# Shaping a nanobody against a diguanylate cyclase

The target is a diguanylate cyclase from Gammaproteobacteria, possibly just one domain of the protein.

Target sequence: MQYVTTPPLSLIAIDLDHFKAINDQYNHQVGDAVLKEFVHLVQKLLRPSDLLSRTGGEEFAVLLPDTDLEEAGQIAERLRQRLEHCVLAVERQQIRVTISLGVAQYHHPNETIKDWFNSADTLLYRAKRNGRNRVEVEPH

The binder is a 115-residue nanobody, numbered sequentially along its chain rather than by an antibody scheme.

Starting design: QVQLVESGGGLVQAGGSLRLSCAASGFTDEPFIMAWYRQAPGKEREWVAAIYILFGATKYADSVKGRFTISRDNAKNTVYLQMNSLKPEDTAVYYCYVFSEGSYWGQGTQVTVSA

Predicted starting complex, target first:
Amino acid sequence: MQYVTTPPLSLIAIDLDHFKAINDQYNHQVGDAVLKEFVHLVQKLLRPSDLLSRTGGEEFAVLLPDTDLEEAGQIAERLRQRLEHCVLAVERQQIRVTISLGVAQYHHPNETIKDWFNSADTLLYRAKRNGRNRVEVEPH
Amino acid sequence: QVQLVESGGGLVQAGGSLRLSCAASGFTDEPFIMAWYRQAPGKEREWVAAIYILFGATKYADSVKGRFTISRDNAKNTVYLQMNSLKPEDTAVYYCYVFSEGSYWGQGTQVTVSA
């Protein structure tokens, strides 16, 4: 008998660390260019099925179809490391920025979509409080 | 109860076109994801295309980008996959997938592309 399994679905919530300071130190034009370079860099690391979406000023989410929690955590850490070791050349400036990330897998049927998004946001908040430039993954 | 019924599969020569349909019924809320997957003999099921309704986005696997178009008819709760310039490597069972308050799969429809 062929069984049918539900494909895993994961979410990464992302915030650029100290983004306001970039706007304050330079200007909004430089800040906008940083966001654009961030998006380009992240898109290169994602699969065709993955969706990067802007959820706020410097807040983003990545929807990861067919991706369980362990895989999502690995993707998130890869994103974090790439930003940490990258210098963004924007508007004749060379800018370093890091990101904080929260990672949660959807747990149907025991979880609503809202709960799932809130879990990722809570983990992102924890990453920021625990020193930024880090990935927080939901516990098993 | 949610039900998905695929149709539109068949045998076609390379370079040809097919349009798959997936009629969805029984939903109380708008779907979050509507997608097509495929599975060739001896291979794992692979993602082909999706509409991410909450985000207003469509995405395609690299192997089908430019040849396949996913669309939906909201009034009939139907998702389509227009497949153009078909290749023998597109031969597979194509499955409709919908995510709403749960994950739902169709039974699949066979697409066979002959050289």

The site on the target combines strand residues Leu9, Leu51 and Leu63 with helix residues Ile113 and Phe117. Around this hydrophobic surface lie the N-terminal segment and loops carrying Pro48 to Asp50, Asp66, Tyr106 and His108.

All structures and binding changes here are computed, and none has been checked by measurement. Each trial mutates the running best, initially the starting design.

## 1. Lys59Ser and Tyr97Phe

Lys59 in CDR2 grazes the target's Pro48 and Asp50, while Tyr97 in CDR3 rests against its Pro7. Which way does predicted affinity move with these mutations?

Result: Downward, so the starting design stays. The variant has no reliable modelled pose. Losing either a positive charge near Asp50 or the tyrosine hydroxyl could be responsible.

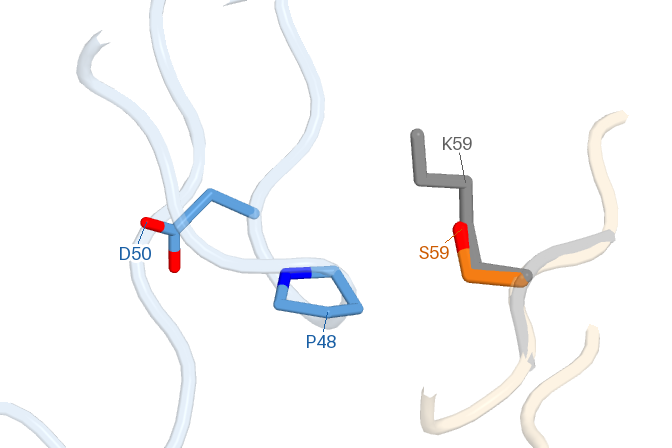
Lys59Ser near target Pro48 and Asp50, overlaid on the earlier pose, with the old side chain gray, the new one orange and target residues blue. Only one of the repeated predictions is pictured each time, with dashes for its possible hydrogen bonds; the text follows the consensus of the predictions, so the two can differ.

## 2. Lys59Phe and Phe99Trp

Lys59 lies at the edge of the same target loop, and Phe99 in CDR3 nestles among the target's Leu9, Tyr106 and Ile113. Does this pair give better predicted affinity than the running best?

Result: No, poorer, and it is dropped. The binder cannot be placed with confidence. Tryptophan may crowd its hydrophobic niche, although replacing lysine could equally explain the loss.

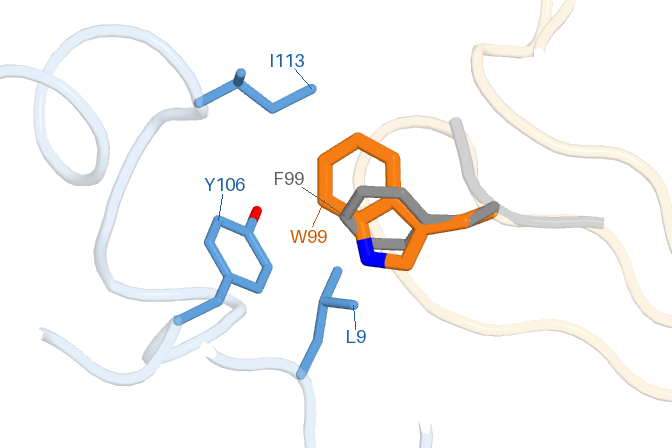
Phe99Trp among target Leu9, Tyr106 and Ile113, overlaid on the earlier pose.

## 3. Tyr52Leu and Glu101Gly

Tyr52 in CDR2 hydrogen-bonds to the backbone of target Ser49 and contacts Leu51, Leu63 and Pro65. Glu101 in CDR3 bonds through its own backbone to target His108. Does predicted binding survive these mutations intact?

Result: Yes, about intact, but the running best stays. Leu52 only brushes the target, while Gly101 keeps the bond, which needs no side chain. The pose shifts, and binder Tyr37 switches its hydrogen bond from target Asp66 to the Ser49 backbone, perhaps compensating for Tyr52.

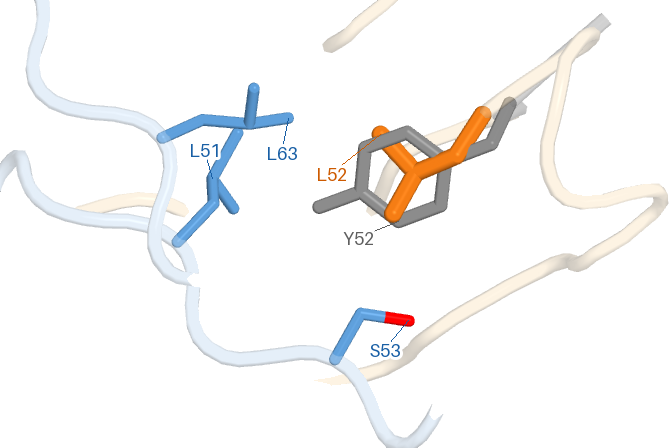
Tyr52Leu beside target Leu51, Ser53 and Leu63, with the old binder overlaid on the new pose.

## 4. Phe32Leu

Phe32 in CDR1 leans on the target's Ile113 and Phe117. Does a leucine here leave predicted affinity unchanged?

Result: No, it increases greatly, and this becomes the running best. Leu32 contacts target Tyr106 and Ile113. As the pose shifts, binder Ile33, Leu54 and Phe55 gain contacts with target Pro65, Ile113 and Ala61, respectively, while Ile33 leaves Leu9 and Tyr37 leaves Asp66. A smaller, still hydrophobic side chain probably lets the neighbouring loops settle better.

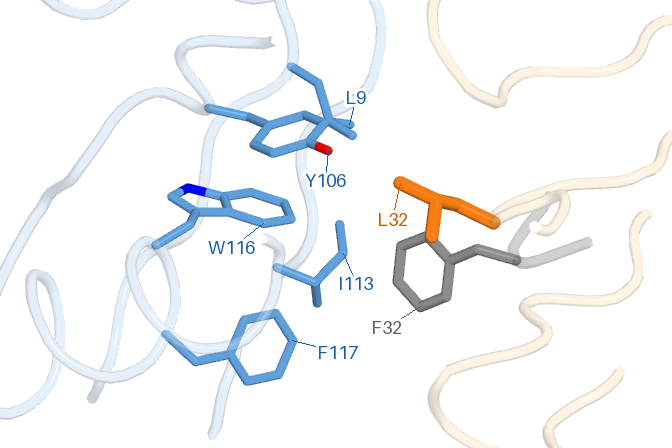
Phe32Leu with target Leu9, Tyr106, Ile113, Trp116 and Phe117.

## 5. Tyr52Met and Phe55Asn

Tyr52 bonds to the target's Ser49 backbone and touches Leu51. Phe55, also in CDR2, covers target Leu51, Ser53, Ala61, Leu63 and Phe117. Where does this pair take predicted affinity?

Result: Sharply downward, and it is discarded. No dependable pose emerges. Small, polar asparagine seems a poor cover for such a greasy patch, but methionine also lacks the tyrosine hydroxyl, so the cause is unresolved.

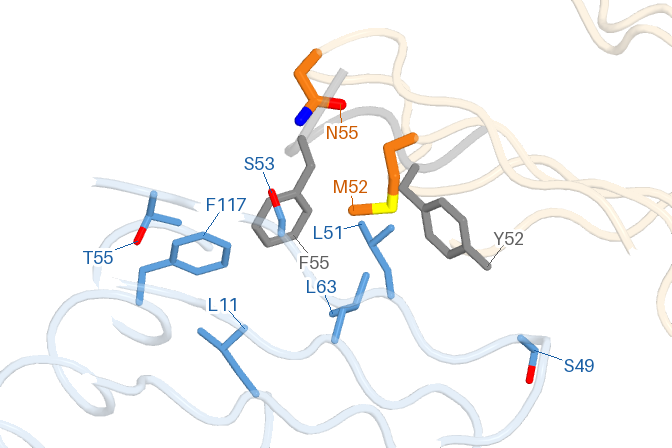
Phe55Asn and Tyr52Met near target Ser49, Leu51, Leu63 and Phe117, overlaid on the earlier pose.

## 6. Leu32Arg and Lys59Arg

Leu32 sits against target Tyr106 and Ile113, and Lys59 now hydrogen-bonds to the backbones of target Pro48 and Asp50. Do two arginines give better predicted affinity than the running best?

Result: No, far poorer, so neither is kept. The pose moves, leaving Arg32 with only target Ile113, while Arg59 trades the hydrogen bonds for contact with target Leu51. Both those lost bonds and a charge on a hydrophobic surface are plausible costs.

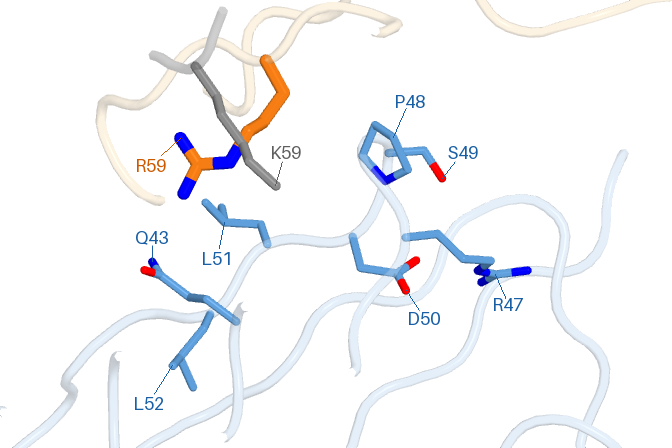
Lys59Arg beside target Pro48, Ser49, Asp50 and Leu51.

## 7. Ile33Pro and Tyr104Arg

Ile33 in CDR1 contacts target Leu63 and Pro65, and Tyr104 in CDR3 lies against target Val4. Does modelled binding come through these mutations intact?

Result: No, it weakens severely, and the running best stands. The variant's placement is uncertain. Proline restricts the backbone and removes its amide hydrogen, which might distort CDR1, though the arginine may contribute too.

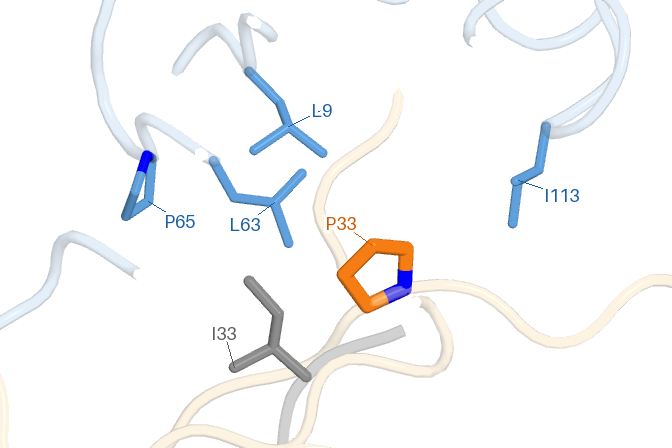
Ile33Pro near target Leu9, Leu63, Pro65 and Ile113.

## 8. Ala57Leu and Tyr104Leu

Ala57 in CDR2 touches target Leu51, while Tyr104 meets target Val4. Do two leucines leave predicted affinity as it is?

Result: No, it drops steeply, and the pair is set aside. Leu57 still meets target Leu51, but Leu104 makes no lasting contact. Extra bulk at 57 may be awkward, though the contacts do not explain so large a fall.

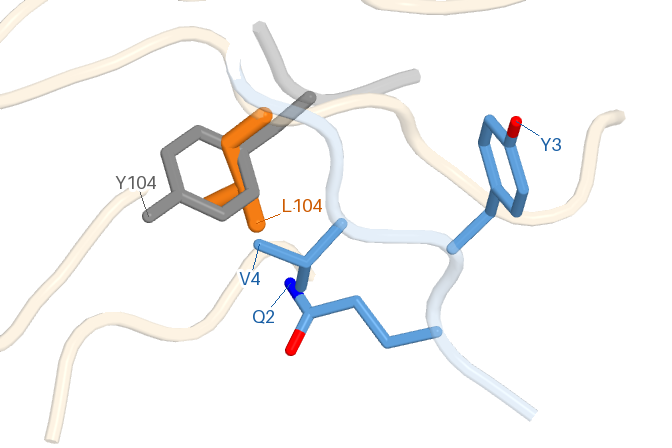
Tyr104Leu near target Gln2, Tyr3 and Val4.

## 9. Tyr52Phe and Gly102Ile

Tyr52 holds the target's Ser49 backbone and touches Leu51, while Gly102 in CDR3 just reaches target Thr5. In which direction do these mutations move predicted affinity?

Result: Far downward, so nothing is carried forward. No convincing pose is found. Phenylalanine cannot make the hydrogen bond, and branched isoleucine may hinder a turn that glycine permits.

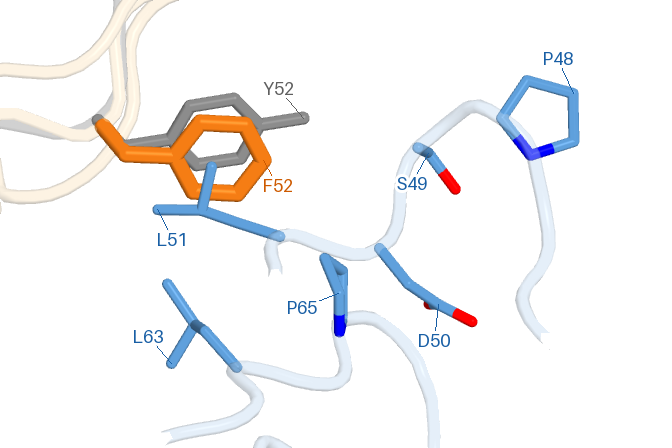
Tyr52Phe near target Ser49, Leu51 and Leu63, overlaid on the earlier pose.

## 10. Tyr52Trp and Gly102Ala

The same two residues, beside target Ser49 and Thr5 respectively, take different replacements. Is the expected affinity better than that of the running best?

Result: No, much poorer, and the pair is rejected. Trp52 spreads over target Leu11, Leu51, Leu63, Phe117 and their neighbours without the Ser49 bond, and Ala102 skims target Thr5 and Thr6. The pose shifts, and binder Phe55 loses target Leu51 and Ala61. The larger ring may simply take over its neighbour's place, although alanine's role is not isolated.

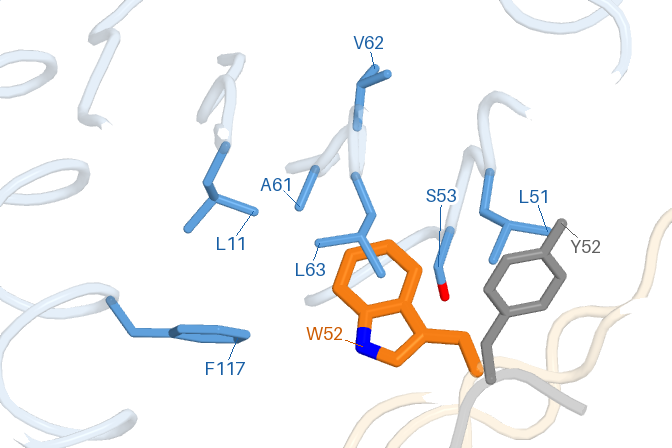
Tyr52Trp with target Leu11, Leu51, Leu63 and Phe117.

## 11. Met34Gln

Met34 in CDR1 has no stable contact with the target. Does predicted binding survive a glutamine here?

Result: Yes, essentially unchanged, and the running best is retained. Gln34 also stays clear of the target, which probably explains the indifference.

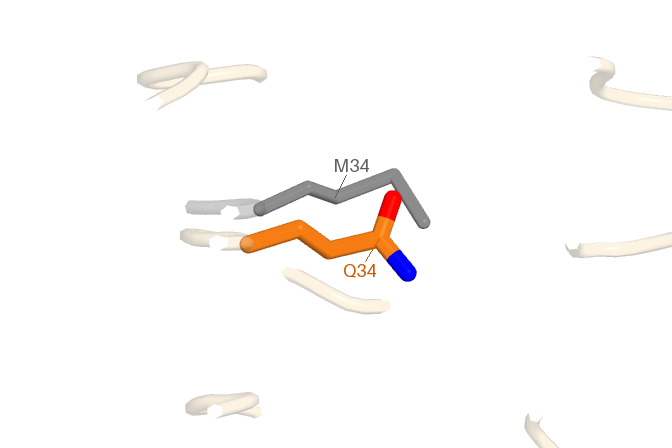
Met34Gln, with no target residue close enough to draw.

## 12. Leu54Arg and Tyr104Leu

Leu54 in CDR2 presses against target Ile113 and Phe117, and Tyr104 touches target Val4. Does this pair leave predicted affinity where it is?

Result: No, it increases, giving a new running best. Arg54 only grazes the same partners, and Leu104 has no steady one. In the shifted pose, binder Tyr37 regains its bond to target Asp66 and Ile33 returns to Leu9, though some other contacts go. The repositioning may supply the benefit. Tyr104Leu also appears in trial 8, so its effect evidently cannot be read from either pair alone.

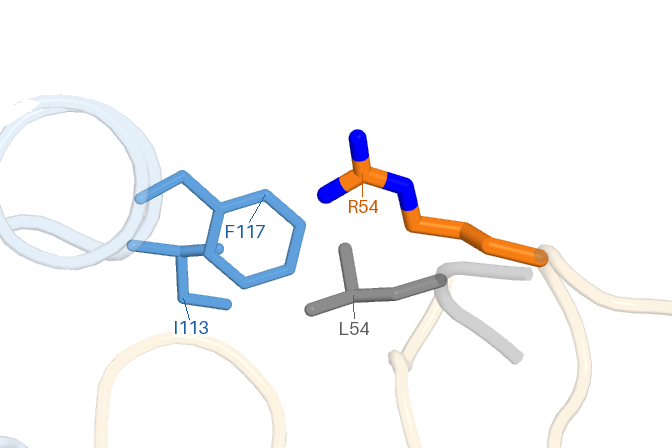
Leu54Arg beside target Ile113 and Phe117.

## 13. Glu101Phe and Gly102Ile

Glu101 now touches target Thr112 and Ile113 and hydrogen-bonds to the Ile113 backbone. Gly102 lightly meets target Tyr106 and His108. Which way does predicted affinity go with two hydrophobic replacements?

Result: Downward, and both are dropped. Phe101 contacts target Pro109 instead, and Ile102 has no persistent partner. The lost hydrogen bond may matter, as may the loss of glycine's flexibility.

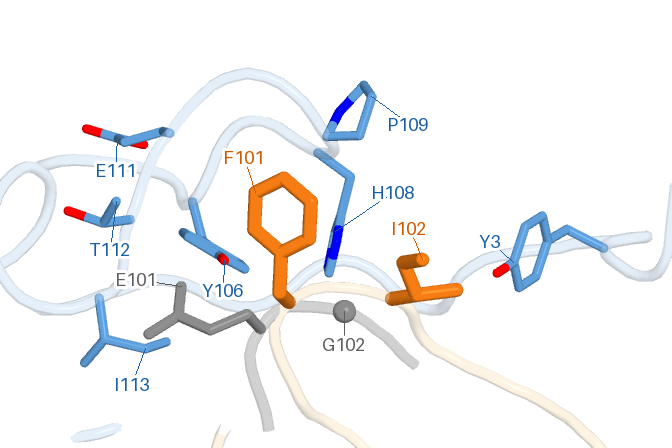
Glu101Phe and Gly102Ile near target Tyr106, His108, Pro109, Thr112 and Ile113.

## 14. Ile33Tyr and Glu101Asn

Ile33 contacts target Leu9 and Leu63, while Glu101 touches target Thr112 and bonds to the Ile113 backbone. Do these mutations give better predicted affinity than the running best?

Result: Yes, better, and both are carried forward. Tyr33 rests on target Pro65, Asn101 keeps the backbone bond, and binder Phe55 regains target Leu63. Aromatic rings pair well with proline, and asparagine can bond without carrying a charge, so either might help.

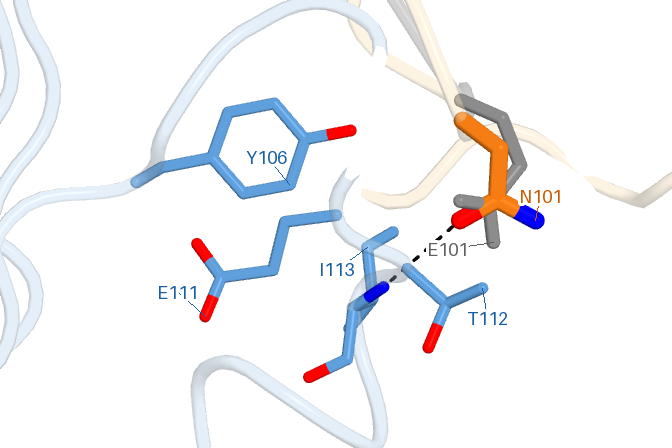
Glu101Asn with target Tyr106, Glu111, Thr112 and Ile113.

## 15. Met34Gln and Leu104Tyr

Neither Met34 nor Leu104 keeps steady contact with the target. Does predicted binding survive their replacement intact?

Result: Yes, and it improves, so both mutations are kept. Neither new residue holds onto the target, but binder Arg45 gains a hydrogen bond to the target's Thr5 backbone, Ser103 gains one to His108, and Asn101 touches Thr112. The effect is presumably indirect. Met34Gln alone is neutral in trial 11, hinting at the restored tyrosine, though the surrounding design differs.

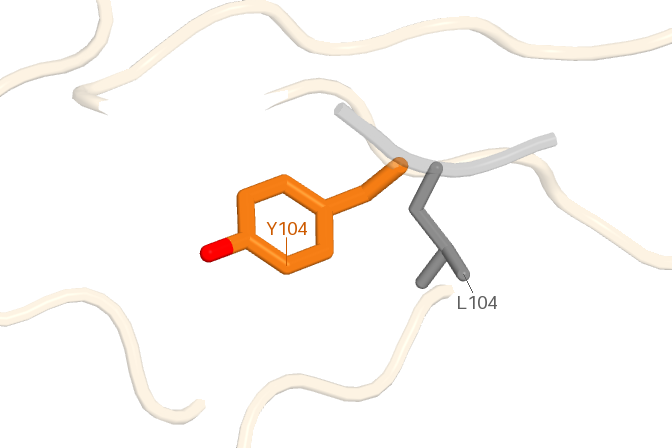
Leu104Tyr, with no target residue close enough to draw.

## What this target wants

The overall best design comes from trial 15 and carries Phe32Leu, Ile33Tyr, Met34Gln, Leu54Arg and Glu101Asn. Its modelled interface is confident, and its predicted binding is far better than at the start.

Final design: QVQLVESGGGLVQAGGSLRLSCAASGFTDEPLYQAWYRQAPGKEREWVAAIYIRFGATKYADSVKGRFTISRDNAKNTVYLQMNSLKPEDTAVYYCYVFSNGSYWGQGTQVTVSA

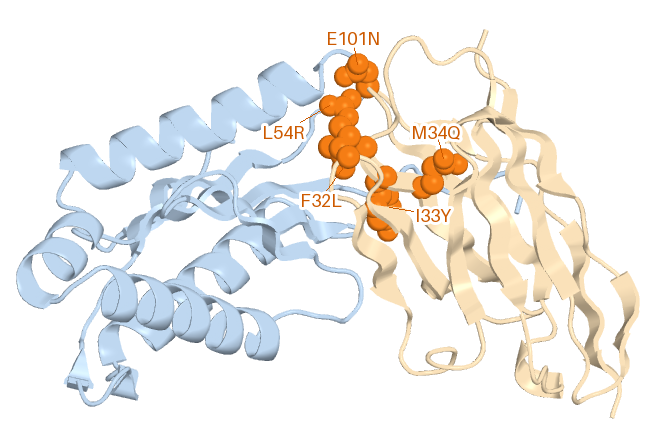
The final complex, with the target pale blue, the binder pale orange and side chains that differ from the start as orange spheres.

The predictions favor a hydrophobic centre with carefully sized side chains. Binder Leu32 meets target Leu63, Ile113 and Phe117, and its advantage over phenylalanine is the only gain traced to a single mutation. Aromatic residues fill out the interface: Phe55 over target Leu51 and Leu63, Phe99 among Leu9, Tyr106, Ile113 and Trp116, and Tyr33 on Pro65. Binder Trp47 covers target Pro48, while Tyr97 and Trp105 flank Pro7.

Around that centre, the predictions favor hydrogen-bonding side chains. Binder Tyr52, Lys59, Asn101 and Arg45 reach the target backbone at Ser49, Asp50, Ile113 and Thr5, respectively, while Tyr37 and Ser103 bond to target Asp66 and His108.

They disfavor variants that replace Lys59 or Gly102, or that introduce arginine at 32, proline at 33, asparagine at 55, leucine at 57 or tryptophan at 99. Replacing Tyr52 at best breaks even. These warnings all come from paired mutations, so each is a caution rather than a proven cause.